Mutating a minibinder against a glycosyl transferase family 1 protein

The target is a glycosyl transferase family 1 domain-containing protein from a marine sediment metagenome.

Target sequence: MGYVGFISPYKGLDRVIEAMTKIPDAGLLIGGGWHTAGAETRYIEDLKRDSLETLPGRCQWLGYVPDERLSTVYGAMRIVVYPSRMITESGALLMALSHGKAVIASDLRAVREKRKLGALMTFKSVADLRRKIKRLLKDGEARRELEEGAREYAEKNSWSSVAERHLGLYEEVISKFLK

Starting binder sequence: SLSKEEIFEILFDEIYEDPFLYEYMKKNGATKKDAEDFISKLEKIIKELGKYEKKGQKALNYLKKELEKVF

Structure prediction before any mutation:
């Protein structure tokens, strides 16, 4: 299991830790951290402590992952999870898809288009996430289908179309919440 | 229900992850100028933020620095 990206409360990494408490043979690999200083430092430290207590011997925190190491880090992950509570159109998600990873993401509006194209699987609750993790760990065919769908999504979506969609999400959020 | 302030903090955190988008763009044939054009479009969006513009500009300045590292 894995996560690579920015770590903050809305990114929902606590939901993955909770789901994995009942998946005793799975490990969790966490790449990334905090790139803006401030209040989230306590959040990350508390999350680390909780993860090491609740997933003893099964959770590893890598810290910052430089670009040249991304393929190796993703290669150690069978399943990548993006459990964000809101806004799931992120560079980190796109990078995981471009590396052909089997992804489980929160069922948010920005993600449903990718689900329809077979690029990823979605979840609605911690219990649902746990069931889908267990399924993909047992069912290598289902996992490979998601990996293939992720690669196809990245190949068929030009960088310009992806960048344009990314900007469109920012504009939509601004329009919805400034007016 | 989240406040406007909380929503914009989340938006800015998403922008701070956009260096992953640069790697995707480069891997898929984008040039440095293409990434600079993305930043220019994002800057126009940030200028419409009113009181949140200062925080948006901080995130944008970070992206400009990261662009030089990727390209």
């Amino acid at each position: 299991m894995g996560y690579v990206g920015f770590i903050s409360p809305y990114k929902g990494l606590d939901r993955v830790i909770e789901a994995m408490t009942k998946i005793p043979d799975a490990g969790l690999l966490i790449g990334g951290g905090w790139h803006t200083a401030g209040a989230e430092t306590r959040y990350i430290e508390d999350l680390k402590r909780d993860s090491l207590e609740t997933l003893p011997g099964r959770c590893q925190w890598l810290g910052y992952v430089p670009d040249e190491r991304l393929s190796t880090v993703y290669g150690a992950m069978r399943i990548v999870v993006y459990p964000s509570r809101m806004i799931t159109e992120s560079g980190a998600l796109l990078m995981a898809l471009s590396h052909g990873k089997a992804v489980i993401a929160s069922d948010l509006r920005a993600v449903r288009e990718k689900r329809k194209l077979g690029a990823l699987m979605t979840f609605k609750s911690v219990a649902d996430l746990r069931r889908k993790i267990k399924r993909l760990l047992k069912d290598g065919e289902a996992r490979r289908e998601l990996e293939e769908g992720a690669r196809e999504y990245a190949e068929k979506n030009s960088w310009s179309s992806v960048a344009e969609r990314h900007l469109g999400l920012y504009e939509e959020v601004i329009s919805k919440f400034l007016k | 229900s989240l406040s406007k302030e909380e929503i914009f903090e989340i938006l800015f955190d998403e922008i701070y992850e956009d260096p992953f988008l640069y790697e995707y763009m480069k891997k898929n044939g984008a040039t440095k100028k293409d990434a600079e054009d993305f930043i220019s479009k994002l800057e126009k969006i940030i200028k419409e933020l009113g009181k949140y513009e200062k925080k948006g500009q901080k995130a944008l300045n970070y992206l400009k620095k990261e662009l030089e590292k990727v390209f």

All structures and changes in binding described here are computed, not measured.

Q: In the starting binder, E17 forms a salt bridge with target K11 and a hydrogen bond to the backbone of target F6. Binder A30 touches target W159, and binder Y52 touches target L178. What does E17Y+A30L+Y52F do?

A: It is predicted to weaken binding greatly. No reliable bound structure emerges, though losing the charge pair is one plausible cause.

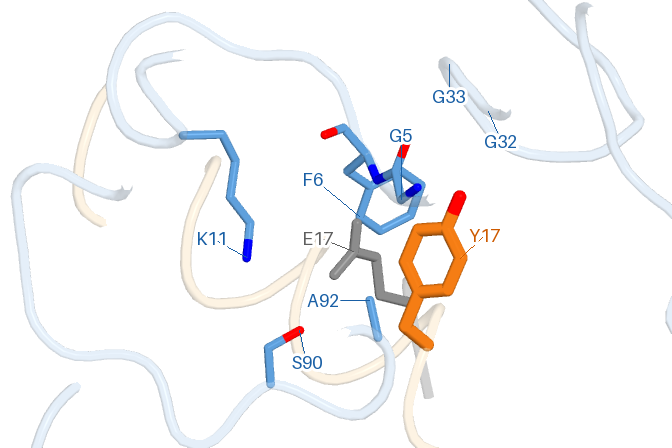
E17Y near target F6, K11 and S90, with the old side chain gray, the new one orange and target residues blue. Only one of the repeated predictions is pictured each time, with dashes for its possible hydrogen bonds; some don't hold up in repeat predictions, and the text doesn't count them.

Q: Binder I15 in helix 1 and L42 in helix 2 both rest on target Y170, and L42 also meets target L167. How does I15A+L42F fare against the starting binder?

A: It comes out behind in the prediction. The alanine hardly reaches target Y170, and the phenylalanine keeps Y170 but loses L167, suggesting looser hydrophobic packing.

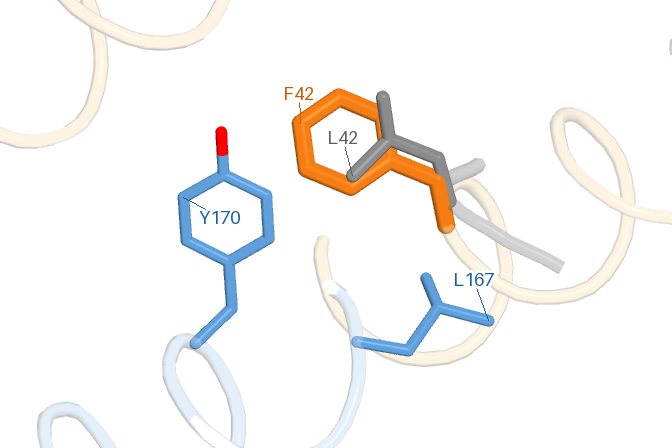
L42F beside target L167 and Y170.

Q: Binder F20 nestles among target V4, G5, L70, G91, A92 and M95. Binder E23 lies by target D67 and M95, and binder F38 covers target A163, H166 and L167. What follows from F20L+E23P+F38N?

A: The combination is predicted to be deleterious, and its placement is uncertain. Proline may distort helix 1, while two aromatic packing surfaces disappear.

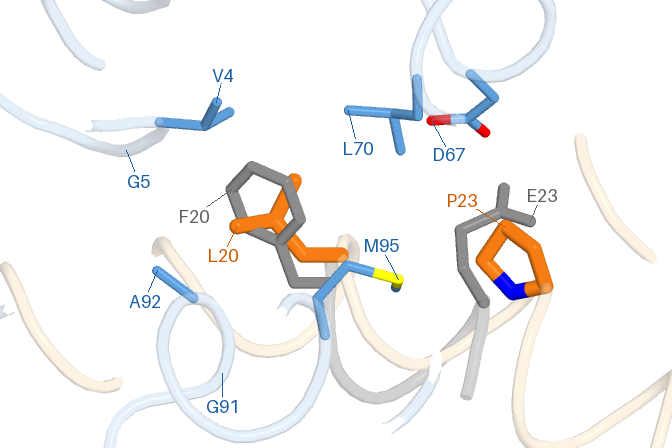
F20L and E23P near target V4, D67, L70 and M95.

Q: Binder A30, in a loop, and D34, in helix 2, both touch target W159, while binder L49 meets target I174. What is the effect of A30L+D34F+L49I?

A: This trial comes out far behind in the prediction. There are no dependable contacts to inspect, but two larger side chains could crowd target W159.

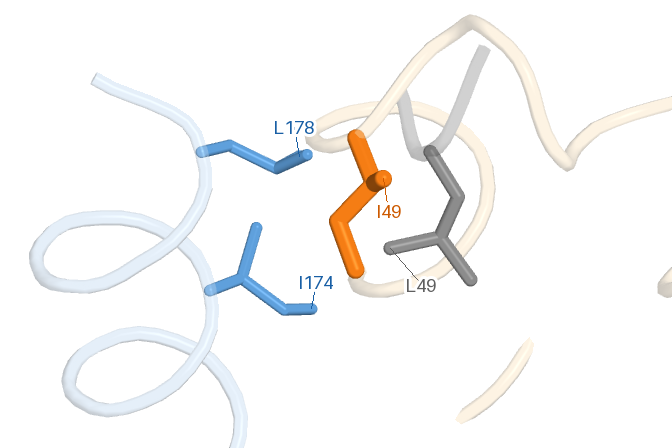
L49I laid onto the earlier design's pose, with target I174 and L178.

Q: Binder E14 pairs with target K11 and hydrogen bonds with target Y10 and Y170. Binder I7 touches target F177, and binder L42 touches target L167 and Y170. How does I7F+E14A+L42V compare with the start?

A: Weaker binding is predicted, with no clear docking arrangement. Removing the glutamate's polar links may contribute, though the other mutations could too.

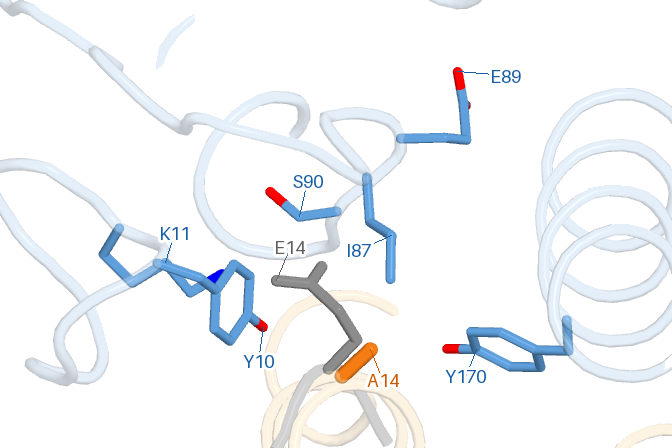
E14A near target Y10, K11 and Y170.

Q: Binder F20 sits by target G5 and G91, binder A30 by target W159, and binder L42 by target L167 and Y170. What happens with F20Y+A30M+L42A?

A: The set is predicted to weaken binding. The modelled complex is too uncertain to show why, although alanine could leave a gap where leucine packs.

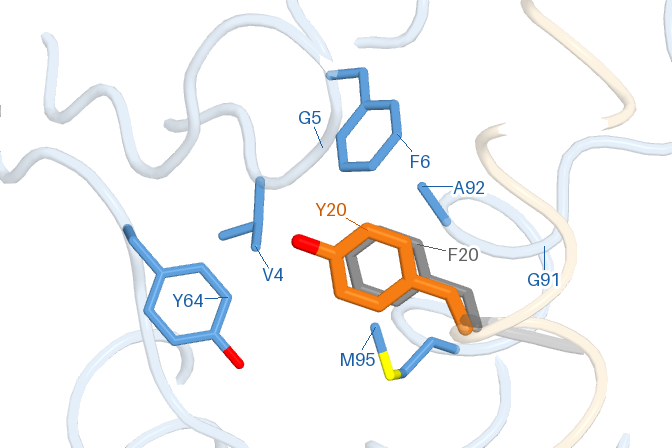
F20Y among target G5, F6, G91, A92 and M95.

Q: Binder Y24 lies against target S98 and V162 and hydrogen bonds to the target backbone at A154 and N157. Binder E17 pairs with target K11, and binder D34 touches target W159. What does E17V+Y24P+D34I do?

A: It is predicted to be strongly deleterious and yields no trustworthy pose. Lost polar contacts and a proline within helix 1 are both plausible causes.

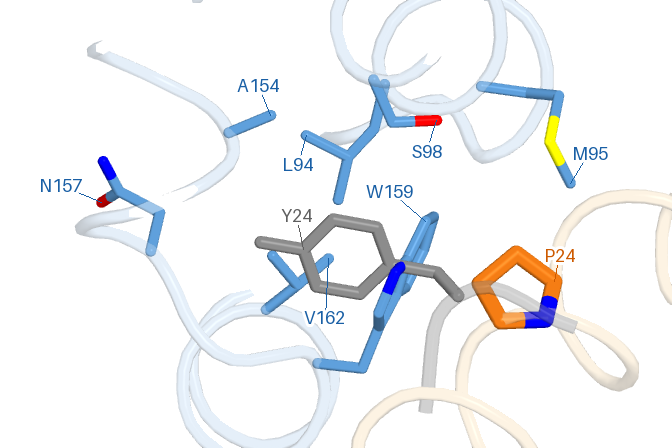
Y24P near target S98, A154, N157 and V162.

Q: Binder E14 forms a salt bridge with target K11, and binder A30 rests on target W159. How does E14K+A30Y turn out?

A: Much weaker binding is predicted, and the bound arrangement is unresolved. The new lysine may repel target K11, and tyrosine may be too bulky for the loop position.

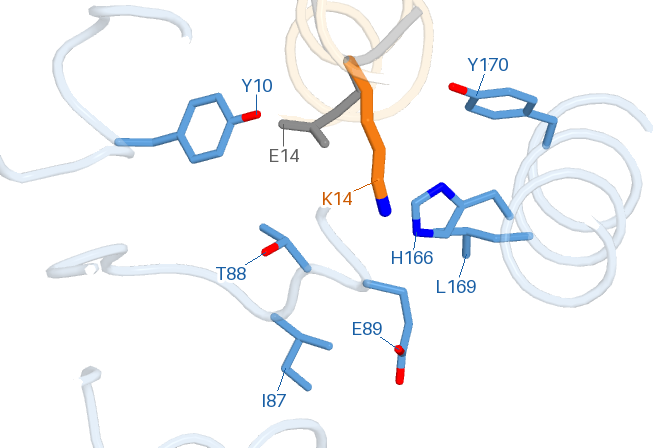
E14K near target Y10, E89 and Y170.

Q: How does D34I fare alone, replacing the binder aspartate that rests against target W159?

A: In the prediction it comes out behind, without a settled position on the target, so contacts cannot explain the result. A neighboring tryptophan apparently does not guarantee that a hydrophobic replacement will suit.

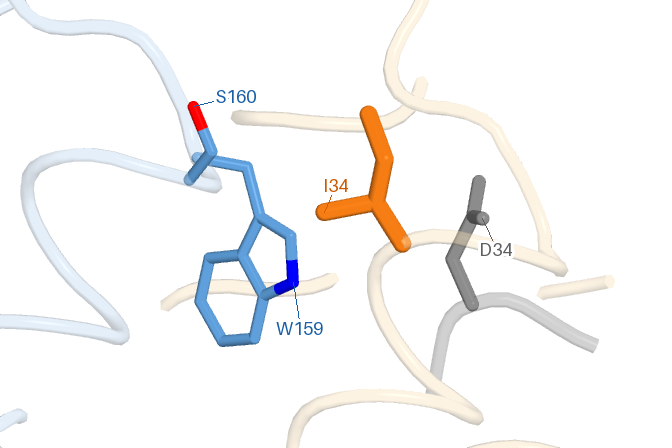
D34I beside target W159 and S160.

Q: Binder I7 touches target F177, binder E14 links to target Y10 and K11, and binder F38 spans target A163, H166 and L167. What comes of I7H+E14L+F38N?

A: It is predicted to be deleterious. Histidine still meets target F177, but leucine trades the polar links for packing against target I87 and Y170, and asparagine keeps only target L167. Binder L42 and I45 also lose L167, so both charge pairing and helix 2 packing probably suffer.

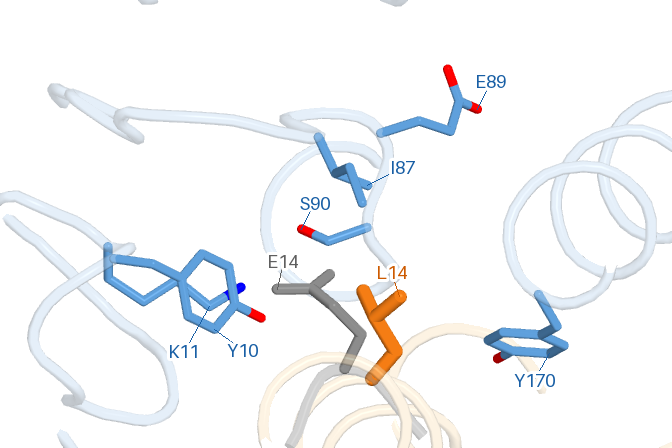
E14L near target Y10, K11, I87 and Y170.

Q: Binder Y24 touches target S98, A154 and V162 and hydrogen bonds to the target backbone. What does Y24I do by itself?

A: The mutation is predicted to weaken binding. Isoleucine reaches only target L94. It is shorter and has no hydroxyl, so the lost packing and hydrogen bonds likely explain the result.

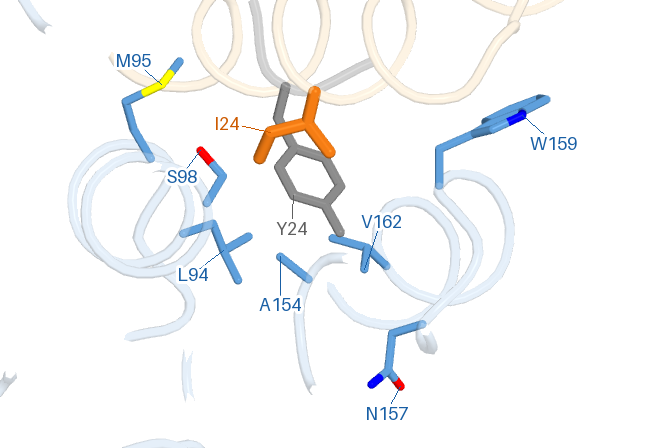
Y24I near target L94, S98, A154 and N157.

Q: The working design is still the starting binder, whose F8 lies against target I174 and L178. What is the effect of F8I?

A: It comes out ahead in the prediction and becomes the working design. Isoleucine keeps only target L178, while binder E48 gains a salt bridge with target K179. That bridge may help, but binder F20 and Y52 also lose packing, so the contacts give no clear explanation.

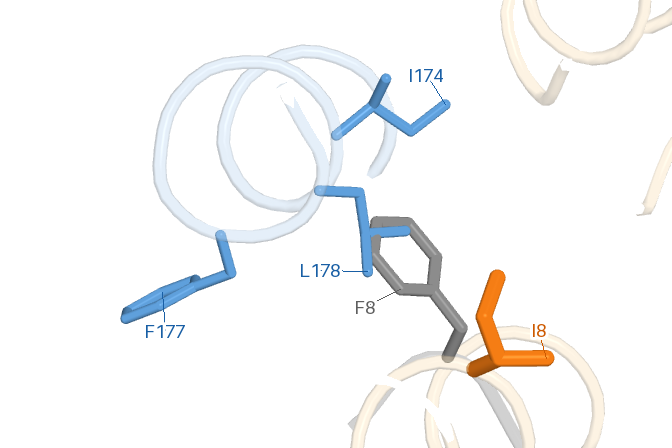
F8I beside target I174, F177 and L178.

Q: Binder I8 now touches target L178, and binder P19, in helix 1, has no consistent partner on the target. How does I8F+P19V fare?

A: The pair is predicted to be beneficial and is carried forward. The restored phenylalanine meets target I174, F177 and L178, valine reaches target F6, and binder D18 gains a hydrogen bond to target H166. Only P19V now differs from the start, so it accounts for the predicted gain over that design, perhaps by adding packing and relieving a proline's strain on the helix.

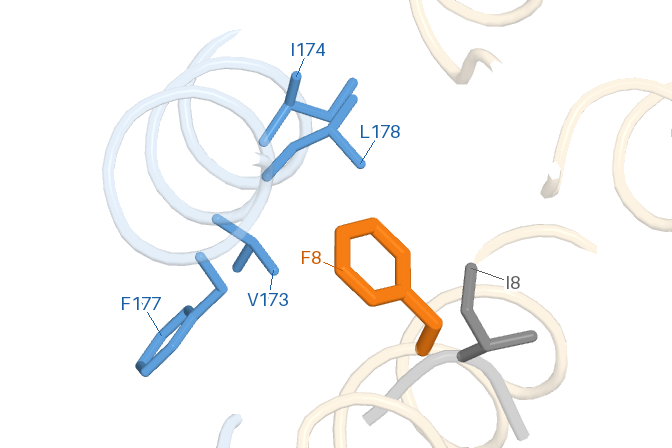
I8F near target V173, I174, F177 and L178.

Q: Binder K4 only grazes target F177, and binder K27 hydrogen bonds to the backbone of target S98. What happens with K4F+K27H?

A: This trial comes out behind the working design in the prediction. Phenylalanine settles against target F177, but histidine scarcely reaches target S98. The lost hydrogen bond may outweigh the added aromatic contact.

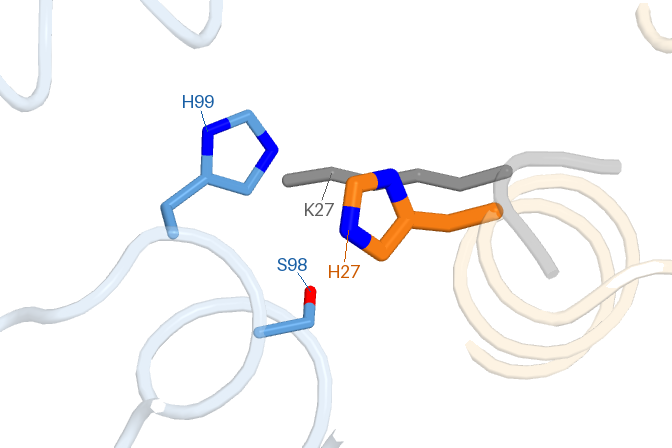
K27H beside target S98 and H99.

Q: Binder Y16 touches target F6, H35 and T36. Binder F20 sits among target G5, F6, G91, A92 and M95, and binder Y22 makes no lasting target contact. What does Y16R+F20Y+Y22L do?

A: It is predicted to strengthen binding and becomes the working design. Arginine keeps only target F6, tyrosine keeps its site except for target M95, and leucine stays off the interface. Elsewhere, binder E17 regains its hydrogen bond to the target F6 backbone, and binder L11 and L21 regain target I174 and H166, respectively. Helix 1 may seat better, though no single mutation can be credited.

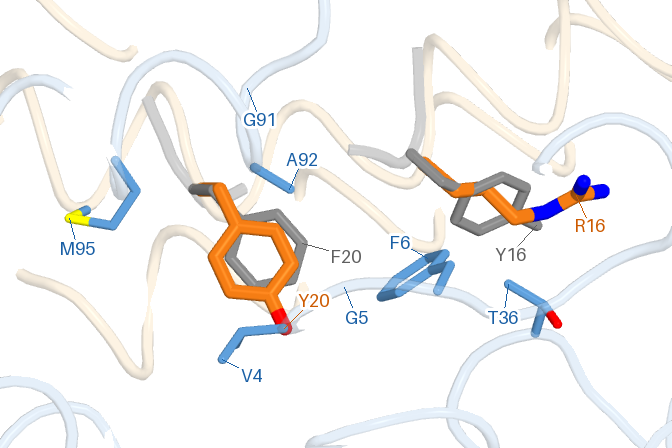
F20Y and Y16R near target G5, F6, T36, G91 and A92.

Q: Binder I10 rests on target Y10 and M86, while binder D13 touches target Y10 and lies near the similarly charged target E40. How does I10D+D13E compare?

A: It is predicted to be neutral and is not kept. Aspartate retains both of the isoleucine's partners, and glutamate adds a hydrogen bond to target H35. Packing lost elsewhere, including binder L2 on target M86, may offset that gain.

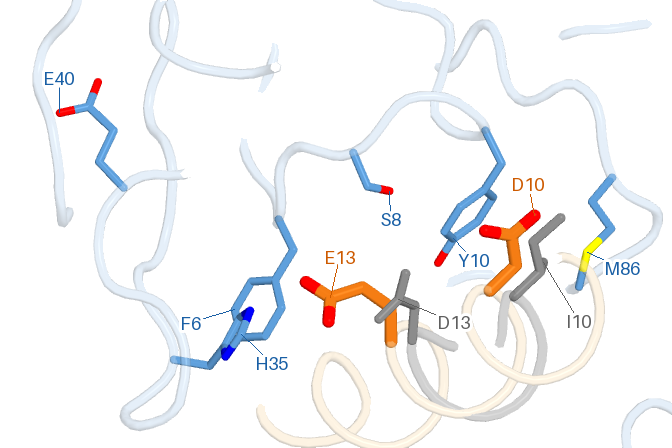
D13E and I10D near target Y10, H35, E40 and M86.

Q: Binder E17 pairs with target K11 and hydrogen bonds to target S90 and the F6 backbone. Binder I10 touches target Y10 and M86. What follows from I10W+E17I?

A: The prediction puts it far behind. Tryptophan adds contact with target V173, but isoleucine merely rests against target F6 and W34. Losing the glutamate's polar network is the likelier cause, although the tryptophan may contribute.

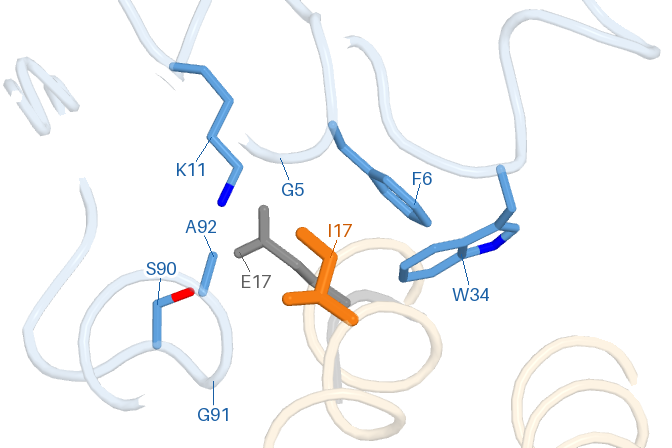
E17I near target F6, K11, W34 and S90.

Q: Binder K4 now hydrogen bonds to the backbone of target K179, and binder A30 touches target W159. What is the effect of K4M+A30W?

A: It is predicted to be strongly deleterious. Methionine loses the hydrogen bond and only brushes target F177. Tryptophan still meets target W159, but binder F8 loses target I174 and F177, suggesting that the extra bulk or the missing bond shifts the binder.

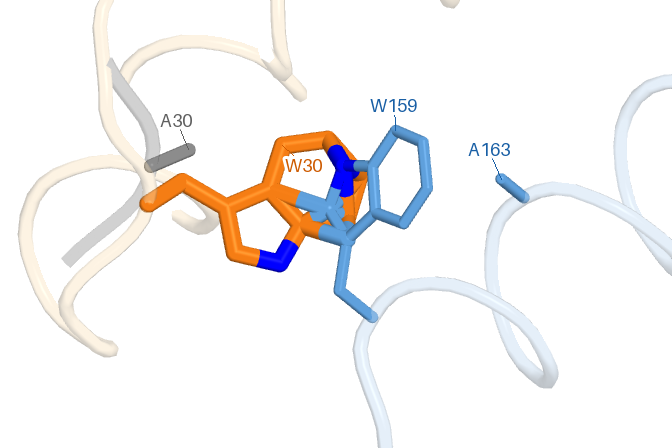
A30W beside target W159 and A163.

The best design overall carries Y16R+P19V+F20Y+Y22L and comes out far ahead of the start in the prediction, with a confidently modelled interface.

Final binder sequence: SLSKEEIFEILFDEIREDVYLLEYMKKNGATKKDAEDFISKLEKIIKELGKYEKKGQKALNYLKKELEKVF

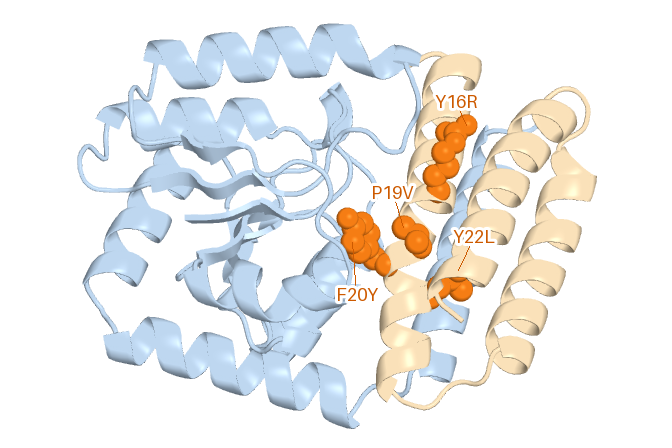
The final complex, with the target pale blue, the binder pale orange and the side chains that differ from the start as orange spheres.

The predictions favor a binder that combines polar anchors with broad hydrophobic packing. The anchors are glutamates at binder positions 14 and 17, facing target K11, and tyrosine at 24, reaching the target backbone at A154 and N157. Hydrophobic side chains at binder positions 8, 11, 15, 38 and 42 cover the target helix bearing L167, Y170, I174 and L178. Near target F6, the predictions favor valine over proline at binder position 19, alongside an aromatic ring at 20.

Beside target W159, they favor keeping binder A30 small and D34 as aspartate. Changes to avoid are enlarging position 30, removing either anchoring glutamate, replacing Y24, F38 or L42, and adding proline to helix 1. Most of these warnings rest on combined mutations, and only Y24I and D34I are predicted to be deleterious in isolation.